# Substitutions in a minibinder against ribonuclease P protein subunit p14-like

How does a small helical protein grip a surface that mixes nonpolar side chains with exposed backbone? The side chains need a close-fitting cover that excludes water, while the backbone needs hydrogen-bond partners. This site on ribonuclease P protein subunit p14-like, from Diadema, sets that problem for a 75-residue minibinder.

Target sequence: MVVVLMMDKNPKYDEESSWRRKGNTEYMYMDISLEFEGTPPEIEDAVFKYILTLALRQLHGDIGAAMTLDLLRYQPDDLRAILRFHHSGLVKLWSALTMYGYYNDRRCVFIVHKVSPHLSSLAVDSRQGVLELLSGCG

Starting binder: DPEEEAIELIKEFFENMKRLPPSEKGKLFKRALKILVEYPDSEEVRRLMQRLFAQFPNPSQPRIRNIRQLLDYLQ

Predicted complex (target, then binder):
């Protein structure tokens, strides 16, 4: 039958056999904070995500900044966030955060606390927040 | 070969780094970082980037710390 030949020409099948055997996931997770020189300003979650977009645009331009970032958790008291993004964007995101140094004329710096393909690996630093994310299937 | 062209460009920057004024070193830093974004899995790009960033002797500077953290993760 012809079915066997059709399976041999499926690029997804070859990609899955190589990619999934490595334990790859589609997403990466990053635990970051934004620190300011002096007293930190109040920054809402929508503004924090906007700052991430500014950082990407500042280094990579408008087209290069087109990547999806999900803000899974944001603690405004600490300016601390857990991000989700496609793993292919890791270096793009990390480089943009590295080069970002000012917000509204205030010197700041992003700190990358942890990066992992597994959200559960971030539980050590923010157990309550990670438990909410993991149990959010309700 | 675009990757080999990018590698040669980094090598040229590395050879000329000590002659560049601070503003040009900053531009070189940004260009090198963008090459790493394009070729994150290239062992030679990573190695050249580590050598390039080693020429910035202030390890407490946040940018240098962040880049070294990234390069360590990519290993």
């Amino acid at each position: 039958m012809v079915v066997v030949l059709m399976m041999d020409k499926n690029p997804k099948y070859d990609e899955e056999s190589s990619w999934r055997r490595k334990g790859n996931t589609e997403y990466m997770y990053m635990d970051i904070s934004l620190e300011f020189e002096g007293t930190p300003p109040e920054i809402e979650d929508a503004v924090f995500k906007y700052i991430l977009t500014l950082a990407l645009r500042q280094l990579h331009g408008d087209i290069g900044a087109a990547m999806t970032l999900d803000l899974l958790r944001y603690q405004p008291d600490d300016l601390r966030a857990i991000l989700r993004f496609h793993h292919s964007g890791l270096v793009k995101l990390w480089s943009a955060l590295t080069m970002y140094g000012y917000y509204n004329d205030r010197r700041c710096v992003f700190i990358v606390h942890k990066v992992s393909p597994h959200l559960s690996s971030l539980a050590v630093d923010s157990r309550q927040g990670v438990l909410e994310l993991l149990s959010g299937c309700g | 070969d675009p990757e080999e062209e990018a590698i040669e460009l980094i090598k040229e920057f590395f050879e000329n780094m000590k002659r560049l004024p601070p503003s040009e070193k900053g531009k070189l830093f940004k260009r090198a970082l963008k090459i790493l974004v394009e070729y994150p899995d290239s062992e030679e790009v990573r190695r050249l980037m580590q050598r390039l960033f080693a020429q910035f002797p202030n390890p407490s500077q946040p940018r240098i710390r962040n880049i070294r953290q990234l390069l360590d993760y990519l290993q």

Every complex here is modelled, so structures and binding outcomes are predictions rather than measurements.

The binder's helix 2 lies against target L59, H60, V91, K92, S95 and M99, and P40 in the following loop also reaches V91. Its helix 4 runs along target V91, W94 and T98, with binder R63, N66 and Q69 hydrogen-bonding to target backbone. Each mutant is made from, and compared with, the incumbent: the best design so far, initially the starting binder.

## K34A + I67L

Were the binder to carry K34A + I67L, how would it fare against the incumbent?

Result: Far worse, by prediction. Binder K34 in helix 2 rests against target L59 and hydrogen-bonds to its backbone, while I67 in helix 4 meets target T98. Alanine lacks lysine's reach, and leucine branches differently from isoleucine. The mutant has no reliable placement, and neither substitution can be blamed alone.

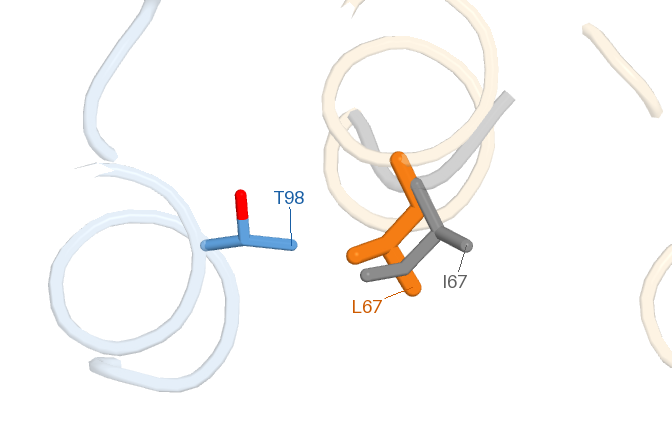
I67L beside target T98, with the old side chain gray, the new one orange and the target blue. Throughout, dashed lines are the polar contacts of just the one model drawn; only those that persist from model to model count as bonds in the text.

## L70P + L74V

Which word describes the binding consequence of L70P + L74V?

Result: Decline, predicted to be steep. In helix 4, binder L70 covers target V91 and W94, and L74 also touches V91. The mutant's position is uncertain. Proline may disrupt the helix, and valine may fall short of its partner.

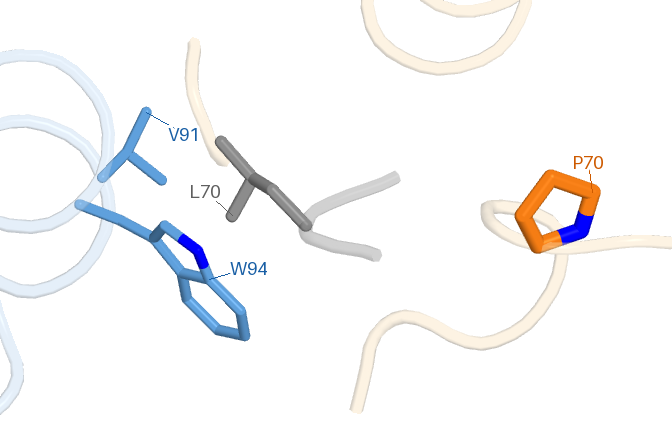
L70P laid onto the earlier pose, with target V91 and W94.

## R31E

How would you characterise the effect of R31E on binding?

Result: Unfavourable; predicted binding suffers greatly. Neither arginine nor glutamate at this helix 2 position keeps steady contact with the target. Elsewhere, binder K34 loses its hydrogen bond to the backbone of target L59, and binder R63 gains one to that of target T98. The charge reversal may act indirectly, but the contacts do not explain so large a loss.

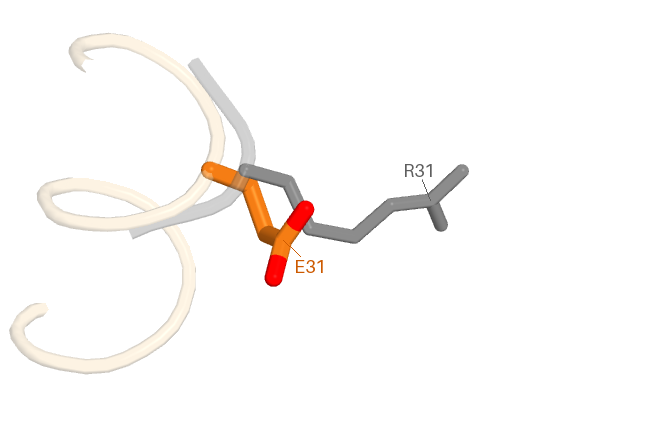
R31E, with no target residue near enough to draw.

## L33R + L70P

Could L33R + L70P give the binder a tighter hold?

Result: No, a far looser hold is expected. Binder L33 in helix 2 lies against target S95 and M99, and L70 against target V91 and W94. No dependable arrangement emerges for the mutant. A buried charge, a broken helix or both could be responsible.

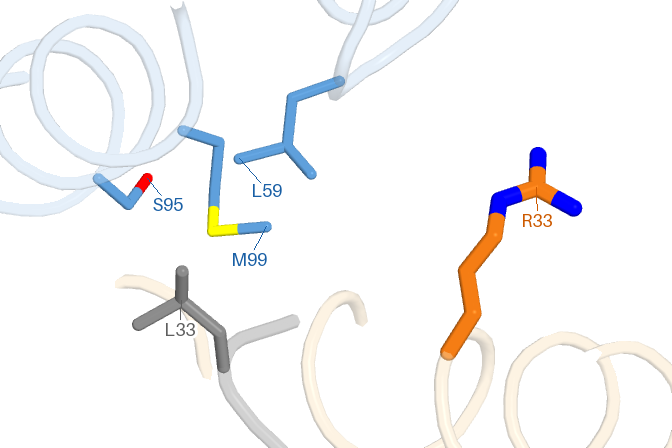
L33R laid onto the earlier pose, with target L59, S95 and M99.

## L36A

True or false: L36A changes binding very little?

Result: False; modelled binding deteriorates sharply. Binder L36 in helix 2 helps surround target V91, and with alanine the complex is poorly defined. The lost carbons probably supply nonpolar contact that a methyl group cannot replace.

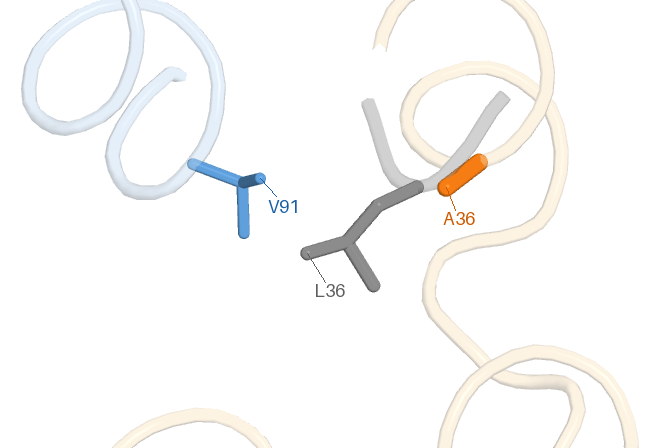
L36A laid onto the earlier pose, beside target V91.

## I67Y

Is I67Y a substitution you would regret ordering?

Result: Probably; computed binding gets much worse. Binder I67 touches target T98, whereas the mutant cannot be placed with confidence. A large aromatic ring may not fit the space that isoleucine occupies.

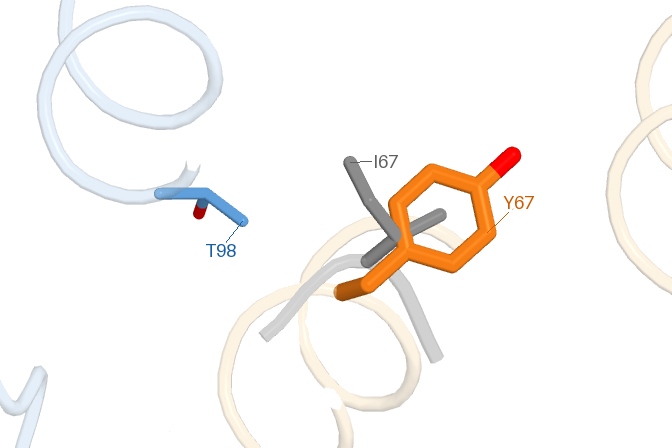
I67Y beside target T98.

## N66V

How would a binder carrying N66V compare with the incumbent?

Result: It is predicted to fare far worse. Binder N66 in helix 4 contacts target T98 and hydrogen-bonds to the backbone of target F110. Valine is similar in size but has no polar side-chain group, which plausibly explains why the mutant finds no convincing fit.

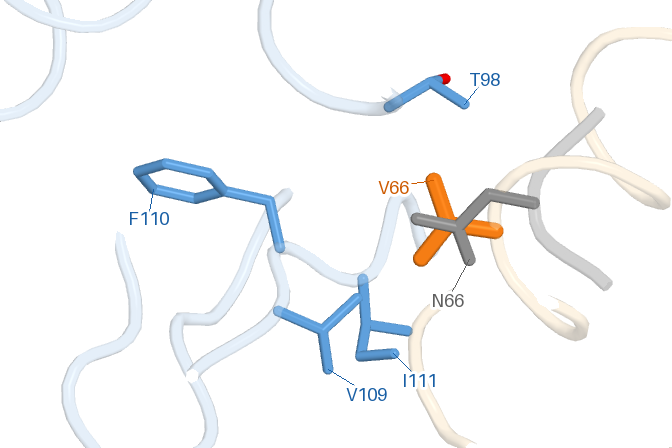
N66V with target T98, V109, F110 and I111.

## L74Q

What follows from L74Q?

Result: Decline, and a large one in the model. Binder L74 offers target V91 a nonpolar surface, while the mutant's contacts are unresolved. Glutamine's amide is probably costly to withdraw from water beside a valine side chain.

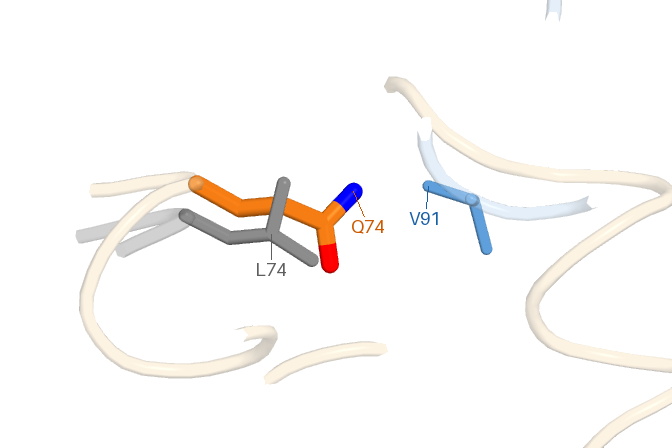
L74Q beside target V91.

## L33E + Y73K

What effect does L33E + Y73K have on binding?

Result: A strongly unfavourable one is predicted. Binder L33 meets target S95 and M99, and Y73 in helix 4 nestles among target M28, L90, W94 and V115. The mutant has no trustworthy bound position. Both substitutions bring charge to largely nonpolar surroundings, so either could be harmful.

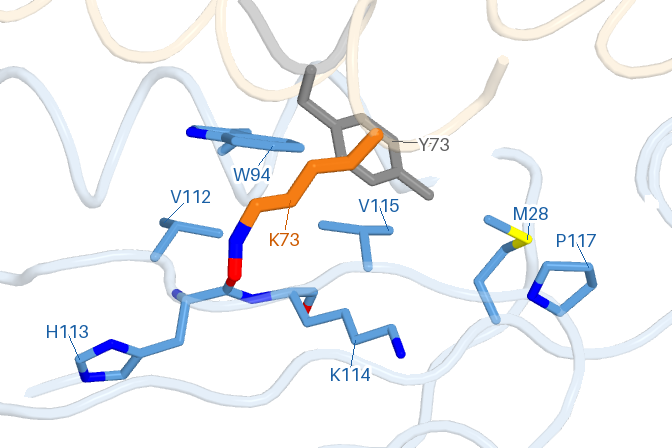
Y73K among target residues including M28, W94 and V115.

## R63Q + L70N

Could R63Q + L70N tighten the binder's hold?

Result: No, the modelled hold is much looser. Binder R63 lies along target T98 and M99 and hydrogen-bonds to the M99 backbone, while binder L70 covers target V91 and W94. Where the mutant sits is unclear. Glutamine may be too short or asparagine too polar, but their effects cannot be separated.

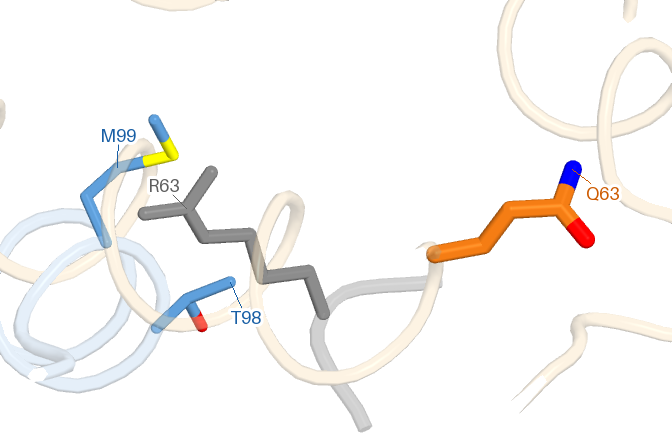
R63Q laid onto the earlier pose, with target T98 and M99.

## L36R

True or false: L36R binds much as the incumbent does?

Result: False; predicted binding falls a long way. Binder L36 touches target V91, but the arginine mutant yields no reliable complex. Taken with L36A, this suggests that the position needs both bulk and nonpolar character.

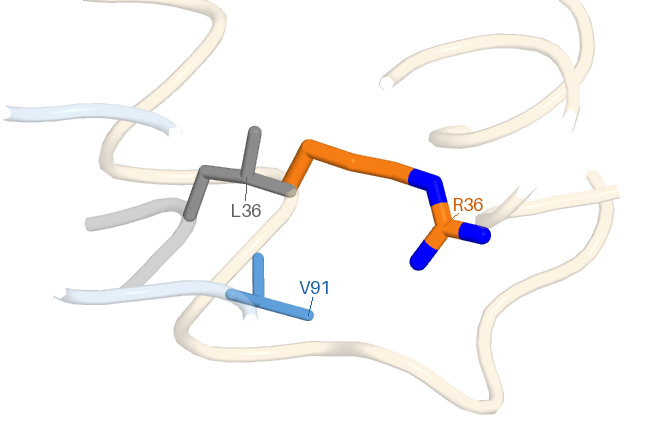
L36R beside target V91.

## L74F

Would you regret ordering L74F?

Result: Probably; binding is expected to be far poorer. The contact between binder L74 and target V91 gives way to an uncertain interface. Phenylalanine is nonpolar yet fares badly, as glutamine does, so shape seems to matter alongside polarity.

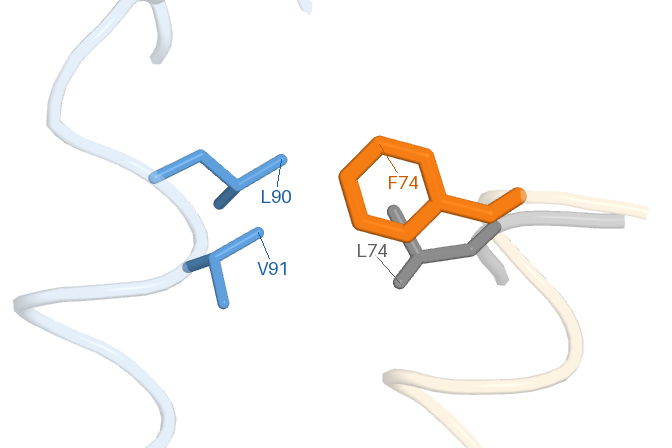
L74F with target L90 and V91.

## L70I

Were the binder to carry L70I, how would it fare?

Result: Far worse than the incumbent, as computed. Binder L70 fits against target V91 and W94, while its isomer leaves the binding mode in doubt. Isoleucine branches nearer the backbone, which may spoil the fit or strain the helix.

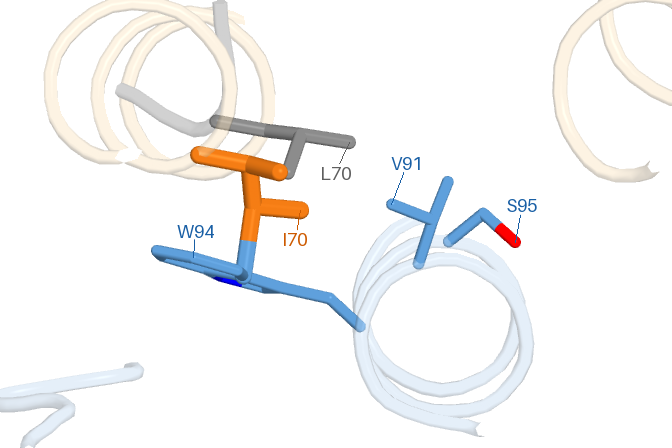
L70I with target V91, W94 and S95.

## K27P + Y73F

Which word sums up the consequence of K27P + Y73F?

Result: Improvement, by prediction, and this mutant replaces the starting binder as incumbent. Binder position 27 in helix 2 has no lasting target contact as lysine or proline. Binder F73 keeps tyrosine's partners, target M28, L90, W94 and V115. Shedding the hydroxyl may suit this nonpolar patch, or proline may adjust helix 2, but neither substitution is tested alone.

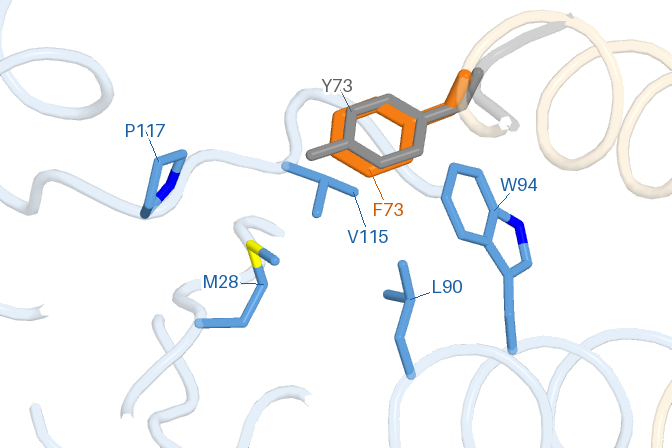
Y73F with target M28, L90, W94, V115 and P117.

## P40L

How would you characterise the effect of adding P40L?

Result: Unfavourable; modelled binding suffers badly, and the incumbent stays. Leucine in the binder's loop touches target V91 as proline does, but the binder shifts. Its L36 loses target V91, and its R63 no longer lies against target M99. The larger side chain may push the binder out of position.

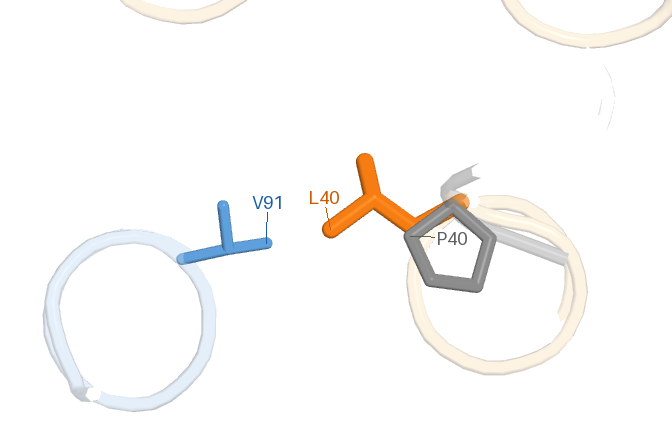
P40L beside target V91, with the old binder laid onto the new pose.

## P40A

Could P40A give a tighter hold than the incumbent has?

Result: Yes, a tighter hold is predicted, and P40A is carried forward. Alanine keeps the contact with target V91. Binder K34 loses its hydrogen bond to target L59, V37 loses target H60, and R63 loses target T98, so the contacts do not explain the gain. A small residue may let the loop relax without leucine's crowding.

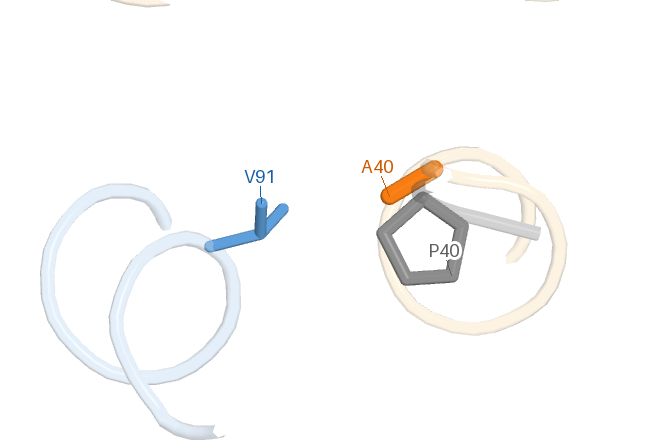
P40A beside target V91.

## K27P + Y73F + P40A

The best design overall carries these three substitutions and is predicted to bind far better than the start, with a confidently modelled interface.

Final binder: DPEEEAIELIKEFFENMKRLPPSEKGPLFKRALKILVEYADSEEVRRLMQRLFAQFPNPSQPRIRNIRQLLDFLQ

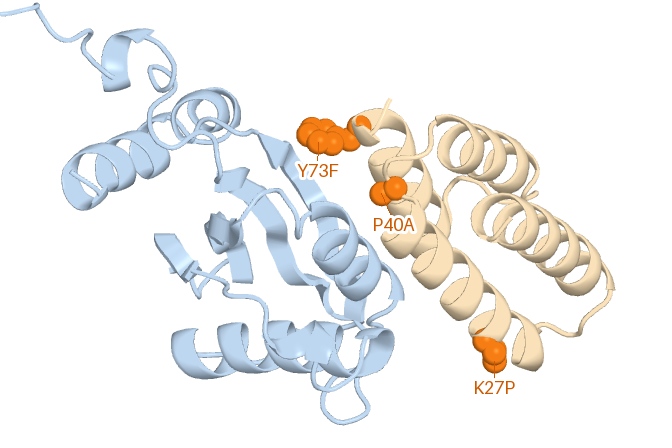
The final complex, with the target pale blue, the binder pale orange and the substituted side chains as orange spheres.

The predictions favor a close nonpolar collar around target V91, made of binder L36, V37, L70 and L74, with a small alanine at 40. Binder F29 and L33 cover target M99, K30 and K34 flank target L59, and I67 meets target T98. An aromatic ring at binder 73 suits target L90, W94 and V115, with phenylalanine favored in the company of P27.

The favored design also keeps polar side chains at binder R63, N66 and Q69, which hydrogen-bond to the backbone of target M99, F110 and V112 respectively. The predictions argue against polar or charged replacements for the interface leucines, changes of shape at binder 36, 67, 70 and 74, valine at 66, leucine at 40, and glutamate at 31, even though that position makes no steady target contact.